The binder covers a patch of helix, short strand and loop on a Streptomyces transcriptional regulator, where exposed hydrophobic side chains lie among several arginines. All structures and binding effects described here are predicted by computation, and none has been measured.

Target sequence: MRGMPPDDTADLARYRAKYEQRLPARLEELTGPRDGAVELPLHVAWSGLRTFRLDQPRQRMGLYRTVLAEGLHDDLCAYLDHELLRAQWPILRTLVSPTVREVWESHFPQLHPTASGAPPHRDSKPGACDGR

Starting binder, a 70-residue minibinder: NEEEESEEDLIMVIFDIEMLLDIFLDGQPRESLRALKALYRRYRDRPKLARLIRIYIRIFEEMLRERESQ

The two are predicted to dock like this:
């Protein structure tokens, strides 16, 4: 299946709900491989490119983006590692659709390393989070 | 805002092209070219992005010809 959002506005709301239904309950349920080569199943690898090497940063980033866009709940848990996801997220969040970005950031405070994800605002005052 | 949506799609397409080039050079040239063609089909409704992808399809095809002639 394609990871591109539908053109219809009503379909965008249904599209968001599909991504929300796939999420693990906790980020730590993502216990996928951290090294080696990964071969994705065809239902995730829509382009036919199935093999990604985790020791190569751009391939690893491409794997993560593909699984975030196309993976069902079990795929997310099987192919993503929560520590690698957190480490890559500052760049990865610019490479996924706005829907994917919003769904994941709203459900997992670990993806917000700044004060916007923290309980009180008094921790720090970086310009990105405190001007809203 | 249509310009902001187009720029986000452009960033994603450029990343995909760069990642596919890495995979091409890392020993999967035919799989990479096939994936690039699949990317083109995915963006057929976005003419500017589709044209960009098609340029790189021609580049990858030329590179594949050179590899196979050696």
């Amino acid at each position: 299946m394609r990871g591109m959002p539908p053109d219809d506005t009503a379909d965008l709301a249904r599209y968001r709900a599909k991504y929300e239904q796939r999420l693990p309950a906790r980020l730590e349920e993502l216990t996928g491989p951290r090294d080696g080569a990964v071969e994705l199943p065809l239902h995730v690898a829509w382009s036919g490119l199935r093999t990604f090497r985790l020791d190569q940063p751009r391939q690893r980033m491409g794997l993560y983006r593909t699984v975030l866009a196309e993976g069902l709940h079990d795929d997310l848990c099987a192919y993503l590692d929560h520590e690698l996801l957190r480490a890559q997220w500052p760049i990865l969040r610019t490479l996924v659709s706005p829907t994917v970005r919003e769904v994941w950031e709203s459900h997992f405070p670990q993806l917000h390393p700044t004060a916007s994800g923290a309980p009180p605002h008094r921790d720090s005052k970086p310009g990105a989070c405190d001007g809203r | 805002n249509e310009e902001e949506e187009s720029e986000e799609d452009l960033i994603m397409v450029i990343f995909d092209i760069e990642m596919l080039l890495d995979i091409f050079l890392d020993g999967q040239p035919r799989e990479s070219l096939r994936a690039l063609k699949a990317l083109y089909r995915r963006y057929r409704d976005r003419p500017k992005l589709a044209r960009l992808i098609r340029i790189y399809i021609r580049i990858f095809e030329e590179m594949l010809r050179e590899r196979e002639s050696q």

At the start, the binder's first helix lays M12, F15, M19 and I23 across the target from L95 to L49, while its acidic residues pair with target R53, R58 and R65. Its second helix meets target W46, S47 and E70. Every mutation below is in the binder, and each variant is built on and compared with the current lead, the best design so far.

L20V shortens a first-helix leucine that only grazes target L49. The modelled interaction gets weaker, and the starting design stays. Valine is just as marginal a contact, and binder A35 now rests against L49. These contacts do not explain the loss, though valine's lower helix propensity may contribute.

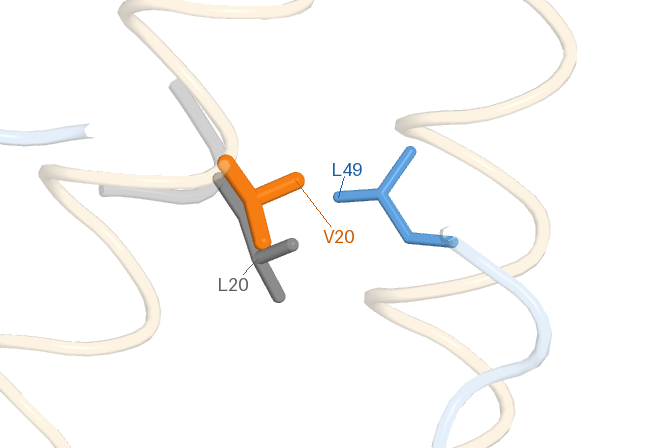
L20V beside target L49, with the old side chain in gray, the new one in orange and the target in blue. The close-ups each come from a single predicted structure, whose polar contacts are dashed; some don't hold up in repeat predictions, and the text doesn't count them.

I23V trims a first-helix residue that lies against target L49, F52 and Q59. The variant is a better predicted binder and becomes the current lead. V23 keeps L49 and Q59 but gives up F52, while binder M19 gains contact with L49. Removing one carbon may let the helix settle more comfortably here.

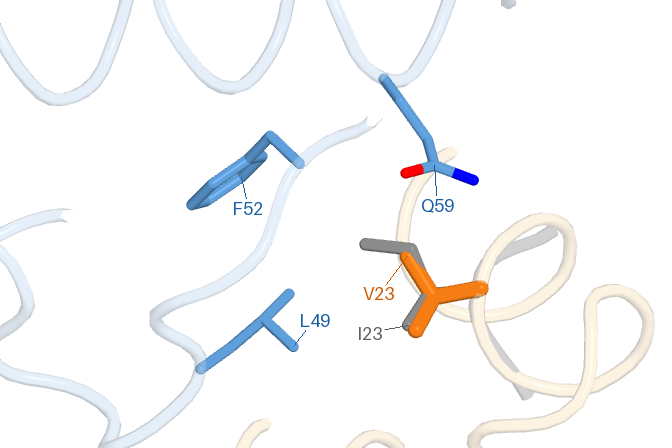
I23V with target L49, F52 and Q59.

A35L enlarges a second-helix alanine that lightly brushes target S47 and L49. The predicted effect is strongly negative. Leucine reaches target G48 and L49, but binder M19 loses target F52 and G62, and binder V23 loses target Q59. The added bulk probably props the first helix away from its seat.

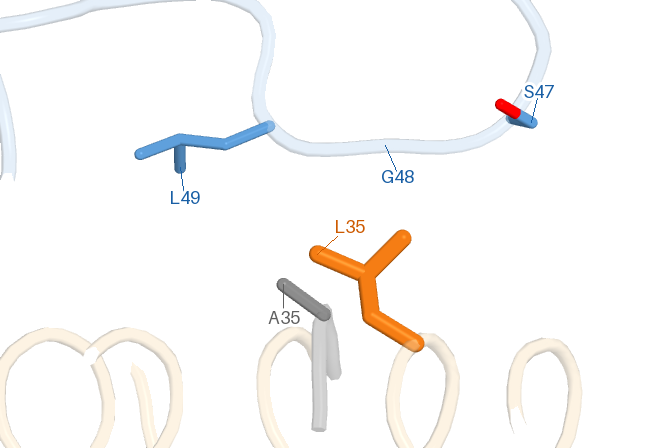
A35L with target S47, G48 and L49.

D26N neutralizes a first-helix aspartate that forms a salt bridge with target R53 and hydrogen bonds with Q56 and Q59. Predicted binding is about the same, and the current lead keeps D26. Asparagine only skims Q56 and Q59. Target R58 also loses its packing with binder F15 and its salt bridge with binder D22. These interactions appear to add little net benefit, perhaps because water competes for the polar ones.

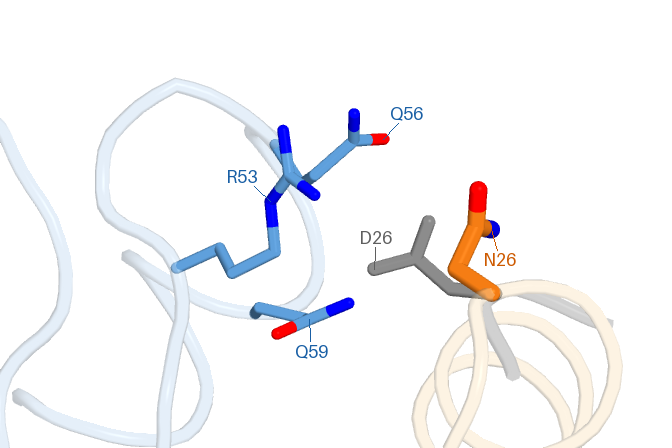
D26N with target R53, Q56 and Q59.

F15A removes a first-helix aromatic ring that spans target R58, M61, G62, R65 and L95. This is expected to be a weaker binder. Alanine reaches only L95. The ring likely earns its place by covering the space over G62, which has no side chain, and the nonpolar atoms around it.

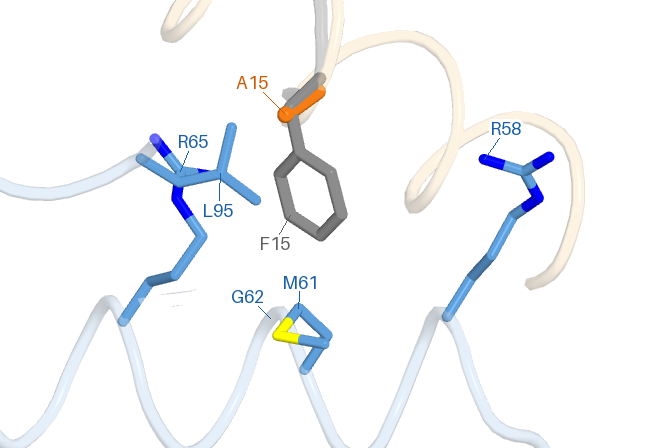
F15A with target R58, M61, G62, R65 and L95.

M12I+M19V+L39Y+R42I alters both helices. M12 touches target R65, L95 and V96, and M19 touches target L49, F52, R58 and G62. L39 and R42 both lean on target W46, and R42 pairs with target E70. The modelled interaction gets much weaker. I12 retains only L95 and V19 only R58, Y39 leaves W46, and I42 keeps W46 without the salt bridge. Thinner packing and the lost charge pair are both plausible causes, and this variant cannot separate them.

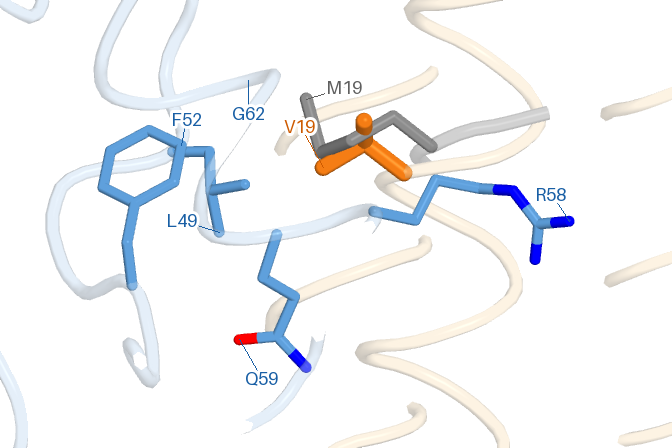
M19V with target L49, F52, R58, Q59 and G62.

R42L changes just the second-helix arginine that contacts target W46 and E70. The result is a far poorer predicted binder. Leucine still lies against W46 but cannot pair with E70, and binder D26 loses its hydrogen bond to target Q59. Hydrophobic contact alone seems unable to replace the positive charge.

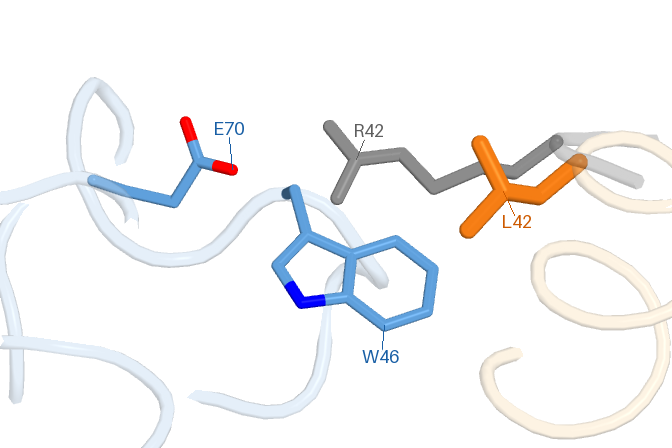
R42L with target W46 and E70.

I11E+M12L+D22G+A35Q replaces two fringe residues, I11 near target T94 and L95 and A35 near target S47 and L49. It also changes M12, which lies on target R65, L95 and V96, and D22, which pairs with target R58. The predicted effect is strongly negative. The binder can no longer be placed reliably, so its new contacts are unknown. Glycine may destabilize the helix and glutamine may crowd position 35, but neither is isolated.

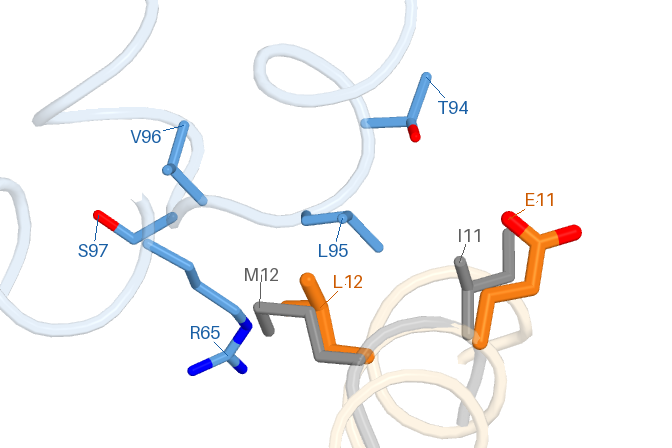
M12L and I11E, laid onto the earlier design's pose, with target R65, T94, L95, V96 and S97.

V23S puts a small polar side chain where valine meets target L49 and Q59. The modelled interaction gets weaker. Serine keeps only L49, and binder D26 loses its hydrogen bond to target Q56. Taken with I23V, this suggests a narrow preference for a nonpolar side chain of about valine's size.

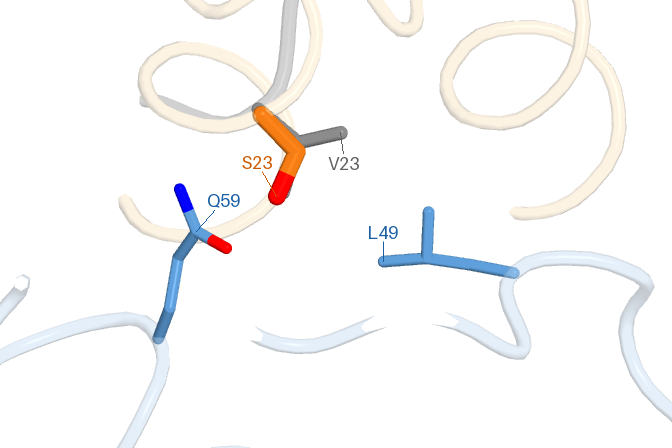
V23S with target L49 and Q59.

D16H+L20V+D22T+R42E changes the leucine near target L49 and three charged residues: D16, D22 and R42, paired with target R65, R58 and E70 respectively. The variant is expected to be a much weaker binder. No trustworthy bound arrangement emerges. Removing three salt bridges and placing an acid near E70 is a likely cause, and L20V has already been unfavorable alone.

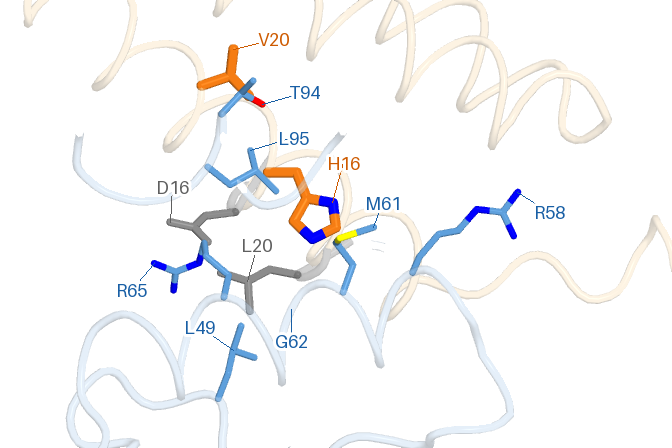
D16H and L20V with target residues including L49, R58 and R65.

E8H+D26T+A38N+R46K changes both ends of the first helix, where E8 pairs with target R101 and D26 engages target R53, Q56 and Q59. A38 rests on target W46 and S47, while the binder's loop residue R46 has no lasting target contact. The predicted effect is positive, and all four mutations enter the current lead. H8 hydrogen bonds to the target backbone at T94 and V96, and N38 does so at S47. T26 keeps the bond to Q59, and K46 stays off the interface. Binder F15 loses target R58 and R65, and binder E18 no longer packs against R58. The new backbone bonds may outweigh these losses and the two surrendered salt bridges, though no single mutation can be credited.

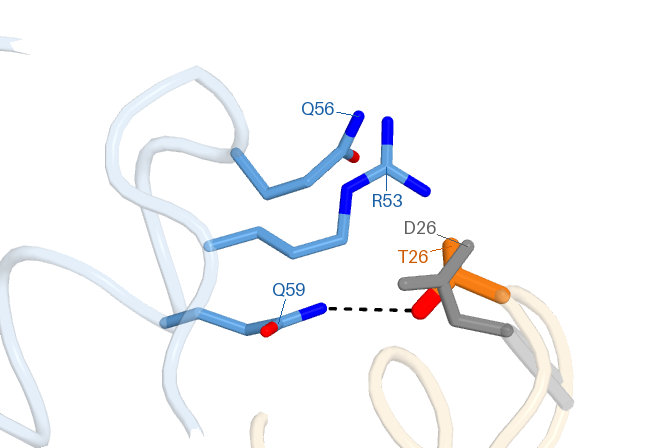
D26T with target R53, Q56 and Q59.

M12E+V23A+T26N+N38A changes M12 on target L95, V23 on target L49 and Q59, and the hydrogen bonders T26 and N38, which reach target Q59 and S47. The modelled interaction gets far weaker. E12 gains a salt bridge with target R65, but both hydrogen bonds disappear, A23 holds only L49, and binder L39 leaves target W46. The new charge pair and some extra packing on L49 apparently cannot offset the combined losses.

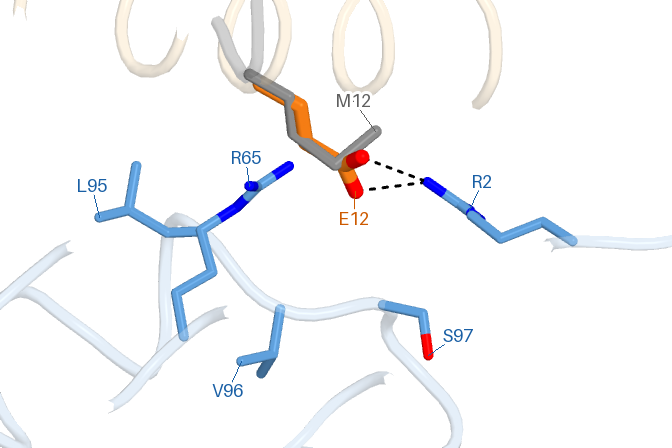
M12E with target R2, R65, L95, V96 and S97.

R42F substitutes an aromatic ring for the arginine that bridges target W46 and E70. It makes a poorer predicted binder. The salt bridge is gone and the ring hardly reaches W46. Binder M19, N38 and L39 also lose packing against target F52, S47 and W46 respectively. As with leucine, the likely problem is that the site suits a long, flexible side chain with a positive tip.

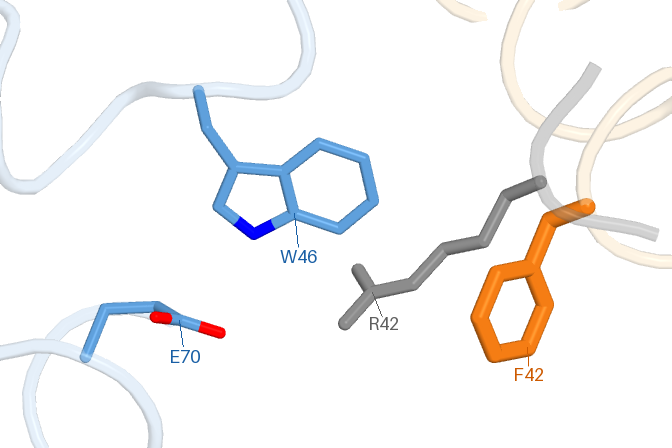
R42F with target W46 and E70.

I11W+Q28A+A35T+R42E alters I11 at the edge of target T94 and L95, A35 on target S47, and R42 on target W46 and E70. It also replaces Q28, a loop residue hydrogen bonded to the backbone of target T51. The predicted effect is strongly negative, and the model finds no dependable placement for the binder. Repulsion between E42 and target E70 would fit the other results at position 42, but the remaining mutations may share the blame.

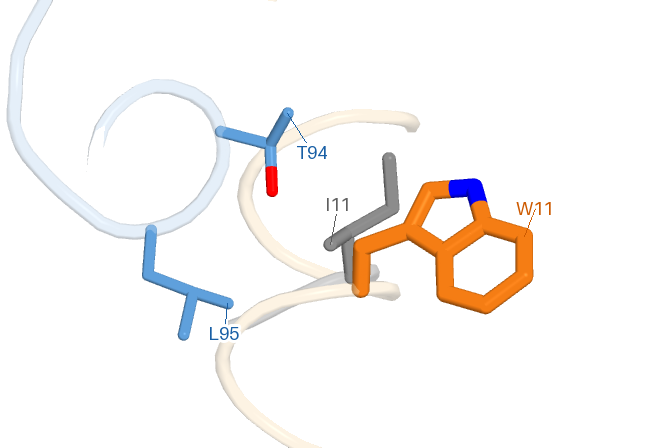
I11W, laid onto the earlier design's pose, with target T94 and L95.

H8Y+I11A+M19L+V23Y runs along the first helix. H8 bonds to the target backbone at T94 and V96, with I11 loosely nearby. M19 contacts target L49, F52, R58, Q59 and G62, and V23 shares L49 and Q59. This is expected to be a far weaker binder. Y8 touches V96 without the hydrogen bonds, and L19 keeps only R58 and Q59. Y23 bonds to the backbone of target T51, while binder Q28 loses that bond and T26 loses its own to Q59. Binder F15 and E18 regain R58, and binder E4 pairs with target R101, but these gains seem too small to repay the lost hydrogen bonds and central packing.

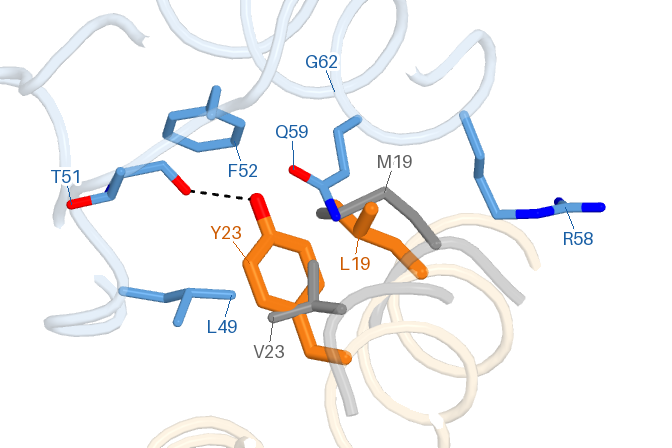
M19L and V23Y with target L49, T51, F52, R58, Q59 and G62.

Q28S shortens the loop glutamine that hydrogen bonds to the backbone of target T51. The modelled interaction gets much weaker. Serine makes no consistent contact, and binder M19 loses target G62, although binder E31 picks up target L49 and the R50 backbone. Glutamine's reach probably anchors the loop to the target strand in a way serine cannot.

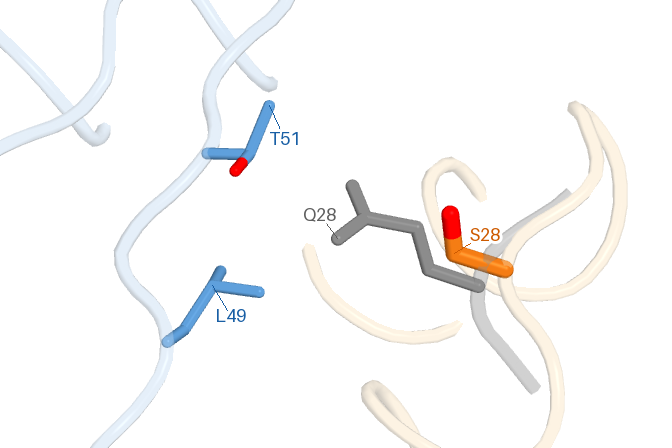
Q28S with target L49 and T51.

L39I moves the branch point of a second-helix side chain resting on target W46. The predicted effect is neutral, so L39 stays. Isoleucine also rests on W46, and binder R34 gains a hydrogen bond to the backbone of target G48. Either aliphatic shape seems able to cover the tryptophan.

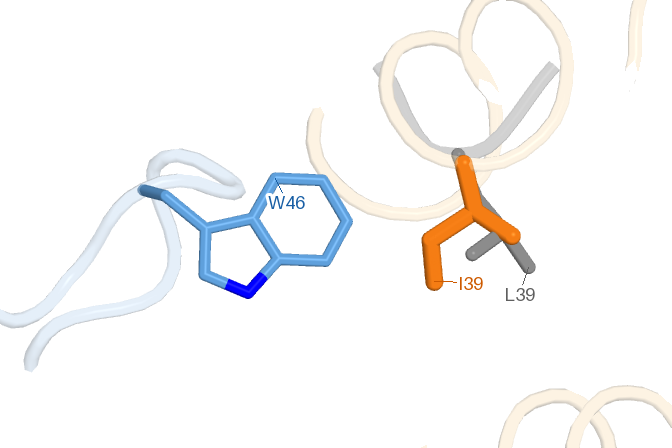
L39I with target W46.

M12V shortens the first-helix methionine that lies against target L95. The modelled interaction is essentially unchanged, and M12 is retained. Valine still reaches L95, which suggests that a modest hydrophobic side chain is enough here.

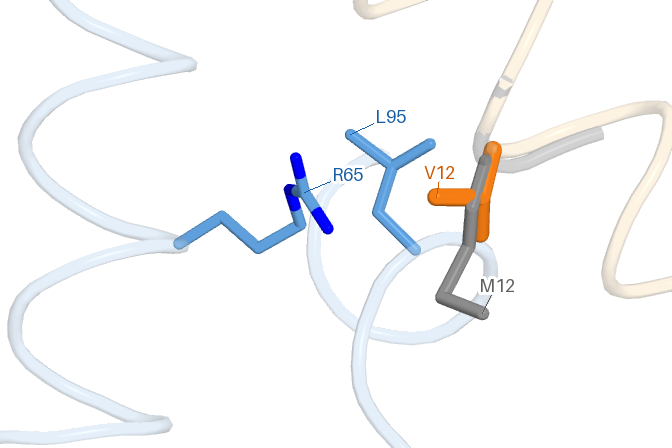
M12V with target R65 and L95.

The best design overall carries E8H+I23V+D26T+A38N+R46K. It is a far better predicted binder than the starting design, and its interface is modelled with confidence.

Final sequence: NEEEESEHDLIMVIFDIEMLLDVFLTGQPRESLRALKNLYRRYRDKPKLARLIRIYIRIFEEMLRERESQ

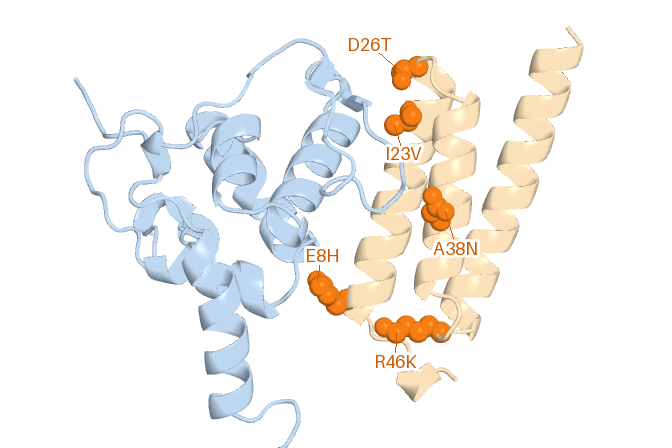
The final complex, with the target in pale blue, the binder in pale orange and the side chains that differ from the start as orange spheres.

The predictions favor a closely fitted hydrophobic stripe on the binder's first helix: an aromatic F15 over target M61, G62 and L95, a long M19 reaching target L49, F52 and G62, and a compact V23 against target L49 and Q59. The case for M19 is less direct, since it changes only alongside other mutations. Two polar anchors have support from single mutations: R42, which lies on target W46 and pairs with E70, and Q28, which reaches the backbone of target T51. The favored design also hydrogen bonds to the target backbone through H8 and N38 and pairs D16 with target R65, though their separate contributions are unresolved.

The models tolerate valine at binder position 12, isoleucine at 39 and a neutral polar residue at 26. They disfavor removing or reversing the charge at 42, shortening 15, 20 or 28, placing serine at 23, and adding bulk at 35, where a new local contact comes at the expense of packing across the interface.